Researcher: The target is a GPW/gp25 family protein from Piscirickettsiaceae, possibly a single domain of it: MNRTTGKVLSGIDHLRQRIADVLTTPMGTRVMRRDYGSRVFELIDNPMNERFKVEITMAVYEAFKSPVNGLYDLTLISVSVTANTSGQSFIDIEGKYVPTGEMLKLEQIAL

The starting nanobody, numbered sequentially along the chain, is: EVQLVESGGGLVQAGGSLRLFCAASGFTLSDYYVAWLRQAPGKRREWVALISDEGFKTYADSVKDRFTISRDNAKNTVSLQMNSLKPEDTAIYFCARFNGSEPPLWGQGTQVTVSS

Modelled complex:
Amino acid sequence: MNRTTGKVLSGIDHLRQRIADVLTTPMGTRVMRRDYGSRVFELIDNPMNERFKVEITMAVYEAFKSPVNGLYDLTLISVSVTANTSGQSFIDIEGKYVPTGEMLKLEQIAL
Amino acid sequence: EVQLVESGGGLVQAGGSLRLFCAASGFTLSDYYVAWLRQAPGKRREWVALISDEGFKTYADSVKDRFTISRDNAKNTVSLQMNSLKPEDTAIYFCARFNGSEPPLWGQGTQVTVSS
């Protein structure tokens, strides 16, 4: 019996949504310290160049480290920042999904 | 004086390997993220690899699985092992430190030339 279960896909789809919410939520827009979100929003208004790809990569890594963001269920392995011909920025993330140990690649997370 | 100095560049045949070094003086490199970028003649500077202060590593797709970034905090250095080199890898290679609140500090670069 070879049926793909919706529960595994639901868990990964939920993780993708949580990552996107963290990365697109500006820190400091609510109450005090250690805010939910990331610095990525502050960086995407700058002209996309290779220096800012490094800075965005740092901001993504820091967002995963922050306990308030609650991204414990993915161990981050790699982050790649790309841009399309229109200059829109995307994040490709590779990591280990902690609950199952499965290697995941989450592509084209829009910023 | 606070500076980064790249070394290890040179001429190598396609398919060969080279190891670049980024040495810091005047500050402790272990407190910083370090990136390697490269610039081919007539092209914009291109990001290659990044290592965090805690050892997280990530790479541009074009060099993934061929290049390895490493840090040696005891020697205050970061290195880039470049394997399976291609002519398209020909560039000036720069290291830079980042911490998110200061402007980056750049080295002066080291030339890598890959002949076919």

Modeller: All structures and binding effects here are computed, with none measured in the lab.

Researcher: In what direction, if any, would A35Y with F56L move binding to the target?

Modeller: Sharply downward, by prediction. In the starting nanobody, our working design, CDR1's Ala35 rests against the target's Val54, and CDR2's Phe56 lies across the target's Tyr61, Leu76, Ile77 and Ser78. The mutant cannot be placed reliably. Tyrosine may crowd the alanine's space, or leucine may cover too little of the ring's patch, but the pair doesn't tell us which.

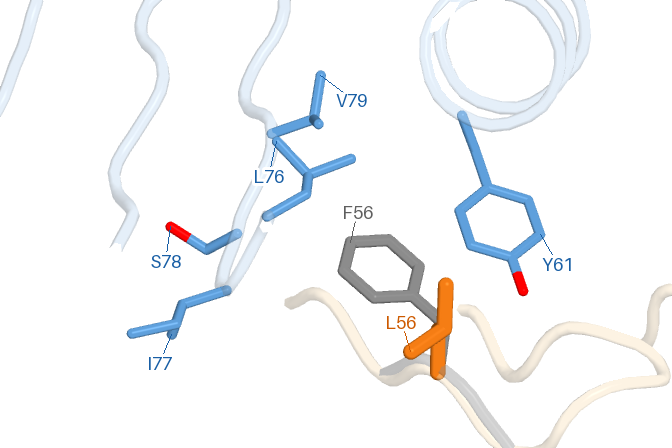
F56L overlaid on the earlier pose near the target's Tyr61, Leu76 and Ile77, with the old side chain gray, the new one orange and target residues blue. Here and below, any dashes link polar atoms that lie close in one sampled model; some don't hold up in repeat predictions, and the text doesn't count them.

Researcher: I'd welcome your opinion on whether F56L with T58D pushes affinity up or down.

Modeller: Far down, the prediction says. The binder's Thr58, in CDR2, hydrogen-bonds to the backbone of the target's Val79. Aspartate would put a charge there without a hydroxyl to donate, while leucine again removes the neighbouring ring. No dependable pose emerges, and neither mutation can be blamed alone.

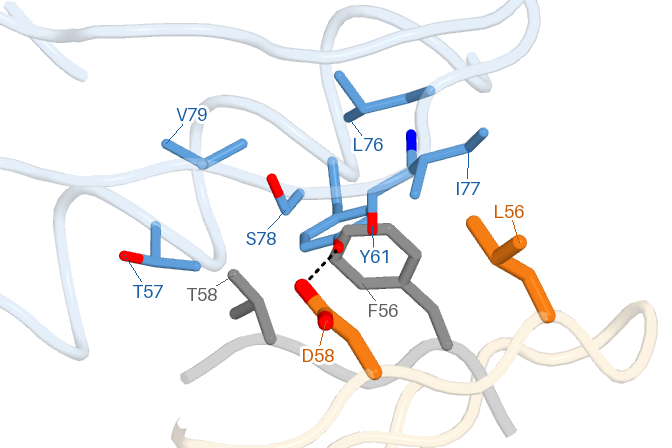
F56L and T58D beside the target's Tyr61 and Leu76 through Val79.

Researcher: Rate S52I plus G100V as a modification to binding.

Modeller: Very harmful, most likely. CDR2's Ser52 sits against the target's Tyr61, and CDR3's Gly100 only grazes the target's Arg39, Glu55 and Met58. With branched side chains at both, the modelled complex becomes uncertain. Crowding or backbone strain is plausible, though we can't say where.

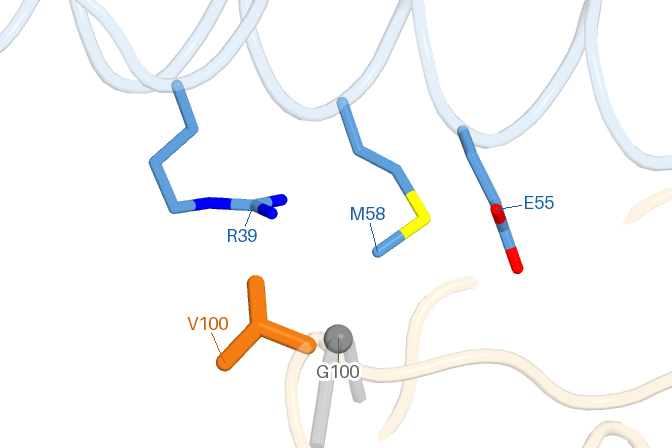
G100V near the target's Arg39, Glu55 and Met58.

Researcher: Does the E102D mutant retain less affinity than the working design?

Modeller: No, it is predicted to retain about the same. Neither glutamate nor aspartate at this CDR3 position keeps in touch with the target, so shortening the acid seems to matter little. Glu102 stays.

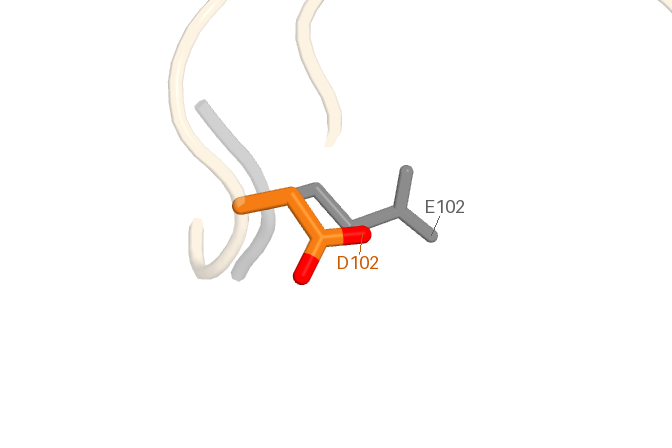
E102D, with no target residue near enough to draw.

Researcher: Could you check whether Y33W with F56W gives the target a stronger partner?

Modeller: Yes, a stronger one in the model, and it becomes the working design. In CDR1, Trp33 keeps the tyrosine's contacts with the target's Met58 and Tyr61 but gives up its hydrogen bond to Glu62. Trp56 covers the target's Tyr61, Leu76 and Ile77, trades Ser78 for Thr57, and hydrogen-bonds to the Leu76 backbone, which phenylalanine's ring cannot do.

Nearby, the binder's Thr58 switches its bond to the target's Ile77 backbone, and its Leu50 reaches Val54. Its Leu37 and Trp47 lose packing against the target's Glu50, and its Ser52 eases off Tyr61. The larger rings probably outweigh those losses, but they share the credit.

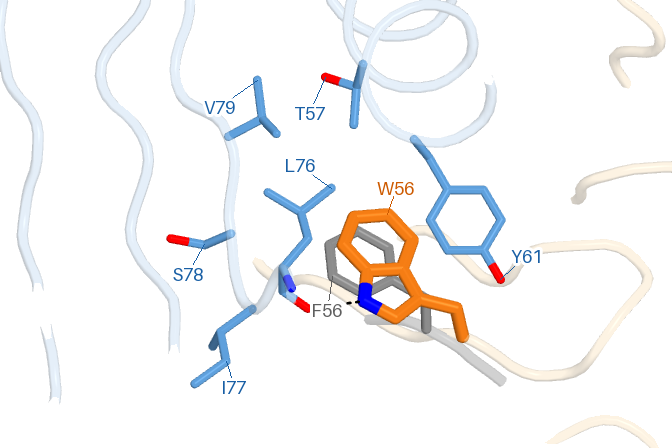
F56W among the target's Thr57, Tyr61, Leu76 and Ile77.

Researcher: Which way, if any, would F98I move binding?

Modeller: Steeply downward, as computed. Phe98 in CDR3 lies against the target's Arg51, Val54, Glu55 and Met58, a helical stretch. With isoleucine, no trustworthy pose is found. Being hydrophobic is apparently not enough, and the ring's breadth may be what covers that surface.

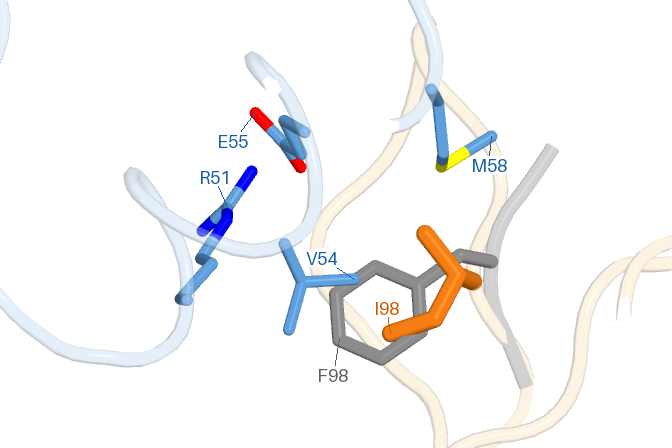
F98I overlaid on the earlier pose, by the target's Arg51, Val54, Glu55 and Met58.

Researcher: In your opinion, does T58S with G100D push affinity up or down?

Modeller: Down a long way, in the prediction. The binder's Ser58 loses the threonine's bond to the target's Ile77 backbone and only brushes Ser78 and Val79. Asp100 brings a negative charge near the target's Glu62, where glycine had none. The binder's Leu37 regains the target's Glu50, but the lost bond, the repulsion or both seem to count for more.

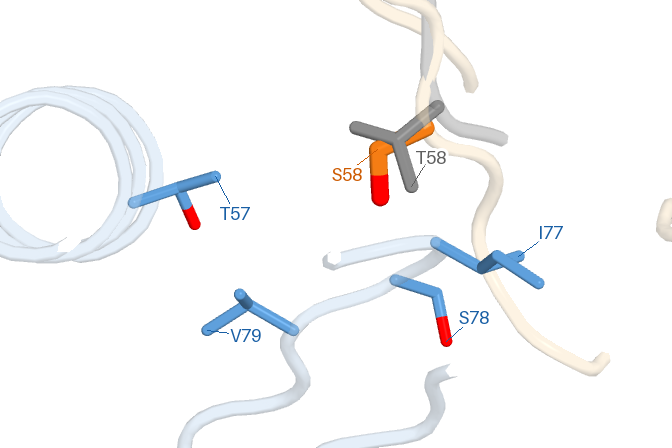
T58S beside the target's Thr57, Ile77, Ser78 and Val79.

Researcher: How would you rate S52G?

Modeller: Neutral, most likely. The binder's Ser52 now only skims the target's Tyr61. Glycine gives up that touch, and the binder's Glu54 loses its hydrogen bond to the same tyrosine, with no clear predicted cost. The serine side chain seems to add little, though the working design keeps it.

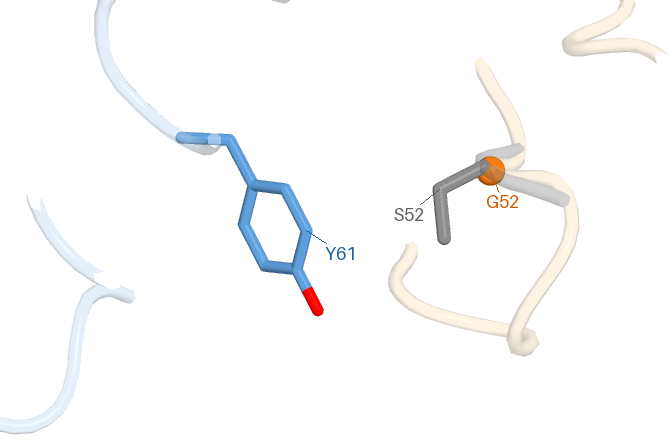
S52G next to the target's Tyr61.

Researcher: Does the S52M mutant retain less affinity?

Modeller: Yes, far less is expected. A long side chain replaces the small one beside the target's Tyr61, and the binder no longer settles into a credible pose. Since glycine is tolerated, I infer that the light contact conceals a cramped space.

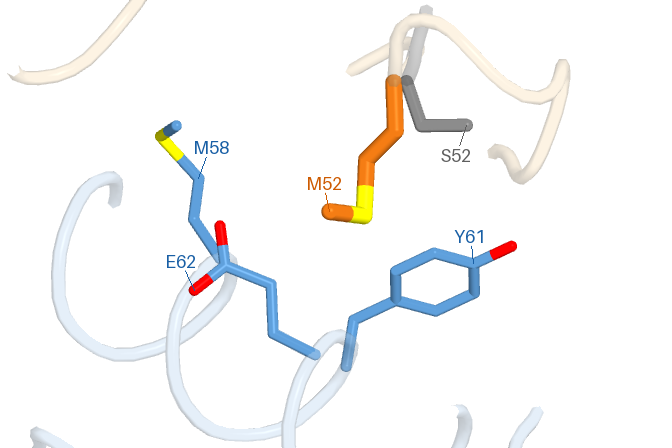
S52M overlaid on the earlier pose, near the target's Met58, Tyr61 and Glu62.

Researcher: Would P103E give the target a stronger partner?

Modeller: No, an equivalent one by prediction, so Pro103 stays. This CDR3 proline hardly reaches the target's Arg51, whereas glutamate forms a salt bridge with it. The bridge may only repay the cost of shedding water and losing proline's stiffness.

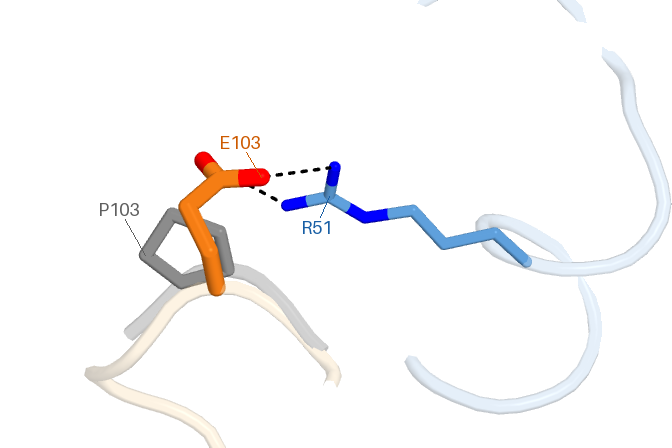
P103E facing the target's Arg51.

Researcher: In what direction would S52H move binding?

Modeller: Strongly downward, in the model, with no reliable placement. Histidine is polar like the binder's serine, but much bulkier. Together with methionine, and the earlier mutant containing isoleucine, it suggests that size is the limit beside the target's Tyr61.

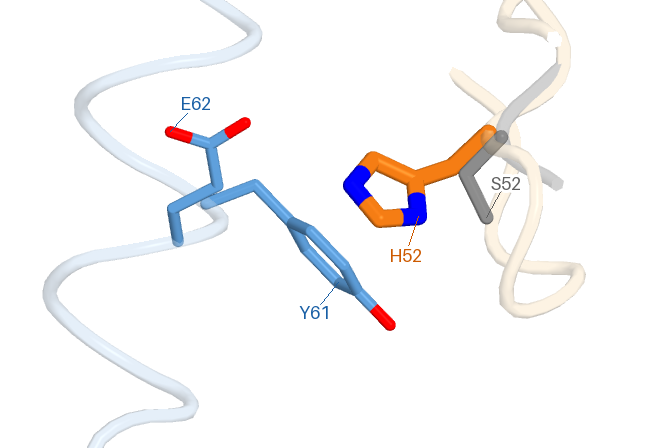
S52H overlaid on the earlier pose, near the target's Tyr61 and Glu62.

Researcher: I'd like your view on whether W33L pushes affinity up or down.

Modeller: Predicted affinity goes far down. The binder's Trp33 presents a flat face to the target's Met58 and Tyr61, and with leucine the pose becomes doubtful. Methionine and tyrosine both pair well with aromatic rings, so a smaller aliphatic group probably leaves them poorly covered.

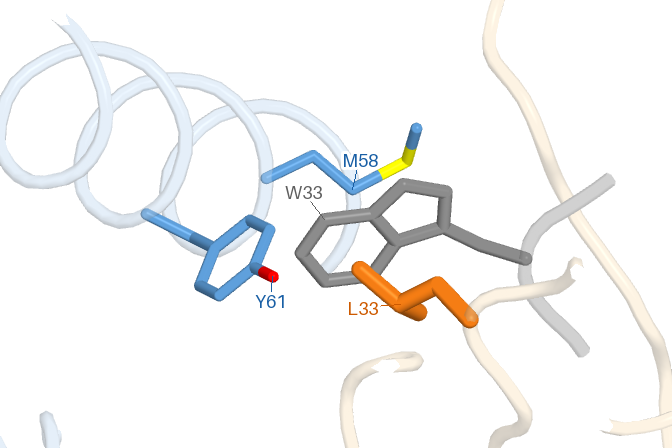
W33L beside the target's Met58 and Tyr61.

Researcher: Rate T58I as a modification.

Modeller: Harmful, most likely. The binder's Ile58 touches the target's Ser78 but lacks the threonine's hydrogen bond to the Ile77 backbone. That strand seems to want a polar partner. The serine mutant lost the bond too, so threonine's methyl may help aim the hydroxyl, though that mutant carried a second change.

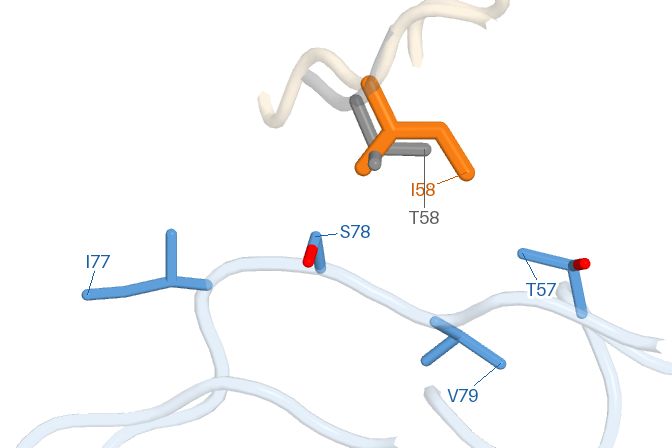
T58I alongside the target's Ile77, Ser78 and Val79.

Researcher: Does P104M leave less affinity than the working design has?

Modeller: Yes, less, as modelled. Both residues at this CDR3 position lean on the target's Arg51, while in the mutant the binder's Phe98 loses the target's Glu55. Those contacts explain little. Perhaps proline's rigidity helps hold the loop in shape.

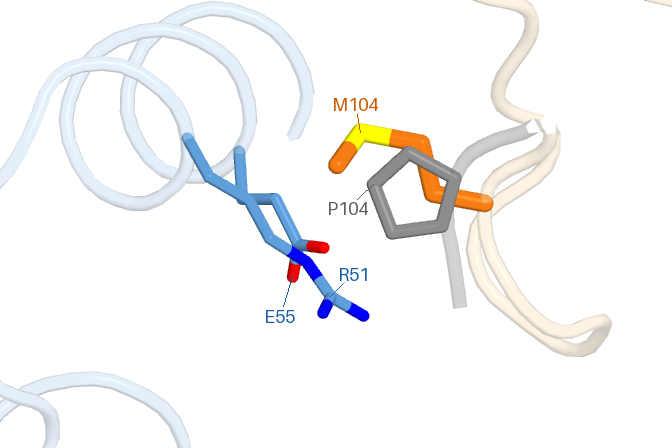
P104M near the target's Arg51 and Glu55.

Researcher: Could you check whether E54D makes a stronger partner?

Modeller: Yes, a stronger one is predicted, and it joins the working design. In CDR2, Asp54 preserves the glutamate's hydrogen bond to the target's Tyr61 and salt bridge with Lys65, and now also nestles against that tyrosine. The shorter acid probably makes the same bonds with a snugger fit and less flexibility to lose.

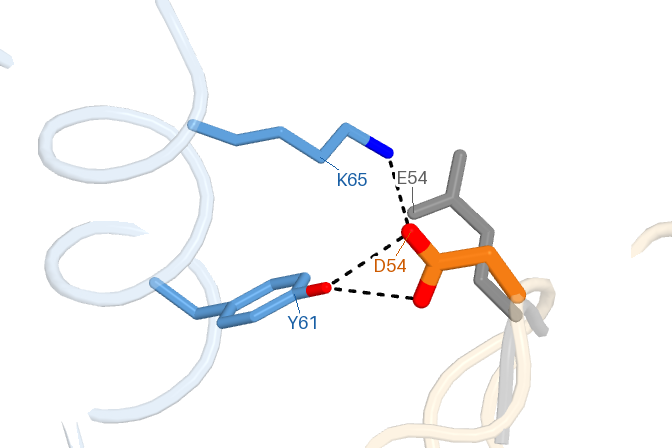
E54D with the target's Tyr61 and Lys65.

Researcher: Where would W56P move binding, if anywhere?

Modeller: Far downward, by computation, and no convincing pose remains. Proline removes the binder's ring from the target's Thr57, Tyr61, Leu76 and Ile77, along with the donor for the Leu76 backbone bond. It may also distort CDR2.

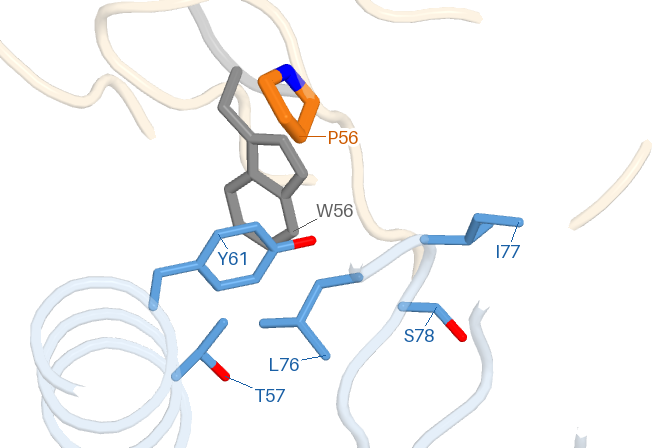
W56P by the target's Thr57, Tyr61, Leu76 and Ile77.

Researcher: Do you think G100W pushes affinity up or down?

Modeller: Up, the model says, so the working design takes Trp100. Glycine only brushed the target's Arg39 and Met58. Tryptophan lies against those plus Leu43, Glu55, Ala59 and Glu62, and hydrogen-bonds to Glu62. The binder's Leu37 recovers the target's Glu50, while its Phe98 loses Glu55. The ring seems to fill unused space, offering a donor to the acid that aspartate would repel. The earlier valine mutant also carried S52I, so it was no evidence against bulk here.

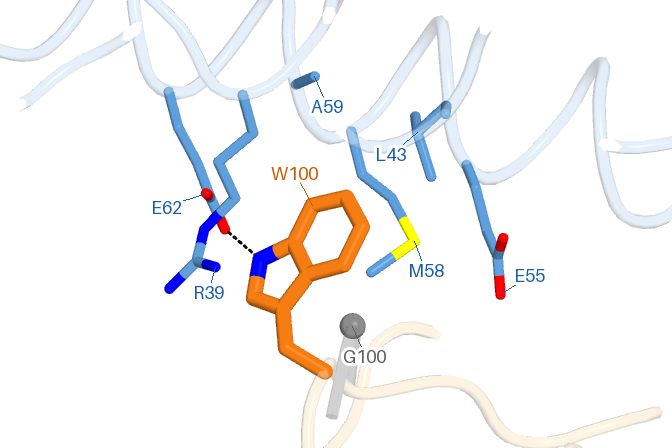
G100W among the target's Arg39, Leu43, Glu55, Met58, Ala59 and Glu62.

Researcher: Rate L50S together with D54Y.

Modeller: Harmful, most likely. CDR2's Leu50 sits against the target's Val54 and Thr57, whereas serine scarcely reaches Val54. The binder's Tyr54 touches the target's Lys65 but forfeits the salt bridge and the contacts with Tyr61. The binder's framework Trp47 also loses the target's Lys53 and Val54, although Trp33 gains Thr57 and Ala35 gains Val54. Either the lost hydrophobic bulk or the lost charge could be responsible.

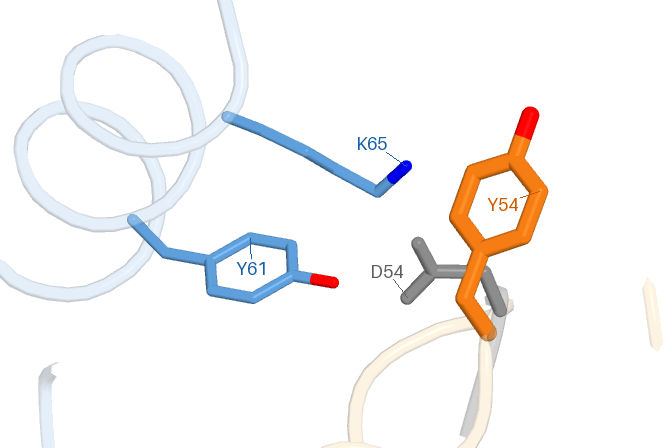
D54Y beside the target's Tyr61 and Lys65.

Researcher: Does the mutant with W33F and W56F retain less affinity?

Modeller: Yes, it is predicted to retain less. The binder's Phe33 keeps the target's Met58 and Tyr61 and adds Glu62. Phe56 still covers the target's Tyr61, Leu76 and Ile77, but loses Thr57 and the Leu76 backbone bond. Contact with the target's Val54 passes from the binder's Leu50 to Ala35. Smaller rings appear to preserve the pose with a weaker grip, though their separate effects are unknown.

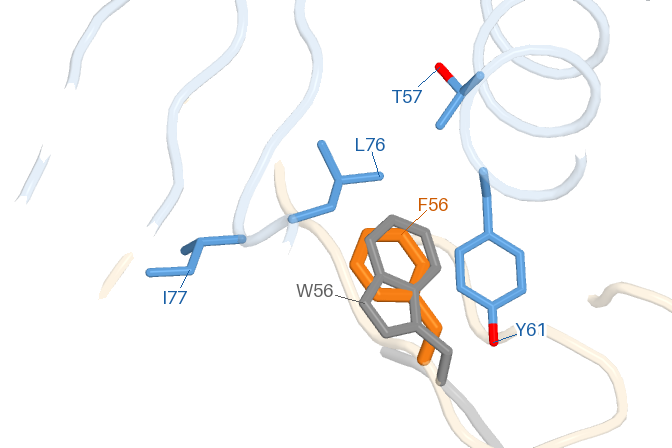
W56F against the target's Tyr61, Leu76 and Ile77, with Thr57 nearby.

Researcher: Which design comes out best overall?

Modeller: The working design with Y33W, E54D, F56W and G100W. It has a confidently modelled interface and is predicted to bind far better than the starting nanobody.

Its sequence is: EVQLVESGGGLVQAGGSLRLFCAASGFTLSDYWVAWLRQAPGKRREWVALISDDGWKTYADSVKDRFTISRDNAKNTVSLQMNSLKPEDTAIYFCARFNWSEPPLWGQGTQVTVSS

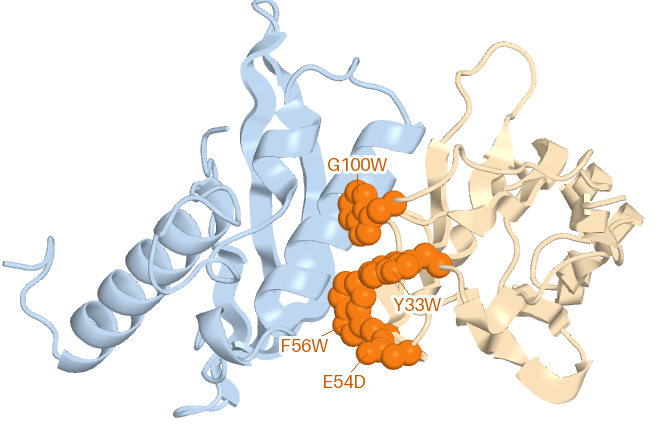
The whole final complex, with the target pale blue, the binder pale orange and side chains that differ from the start as orange spheres.

Researcher: What does this target want from a binder?

Modeller: The predictions favor broad aromatic side chains over the target's helical surface around Val54, Met58 and Tyr61. On the binder, that means Trp33 against Met58 and Tyr61, Phe98 against Arg51, Val54 and Met58, and Trp100 reaching Arg39 and Leu43 while bonding to Glu62. Trp56 spans from the target's helix to its strand, where it and the binder's Thr58 hydrogen-bond to the backbone of Leu76 and Ile77, respectively.

They also favor a short acid at binder position 54 for the target's Tyr61 and Lys65, a small residue at 52 and proline at 104. The binder's Leu50 covers the target's Val54 and Thr57. Framework residues Leu37 and Trp47 meet the target's Glu50, and Lys64 pairs with its Glu94, though these three are never varied.

The predictions argue against bulk at binder position 52, replacing the rings at 33, 56 or 98 with the nonaromatic residues tried, and losing the hydrogen bond at 58. Less certainly, they disfavor an acid at 100. Shortening the acid at 102 or adding a salt bridge at 103 brings no predicted gain.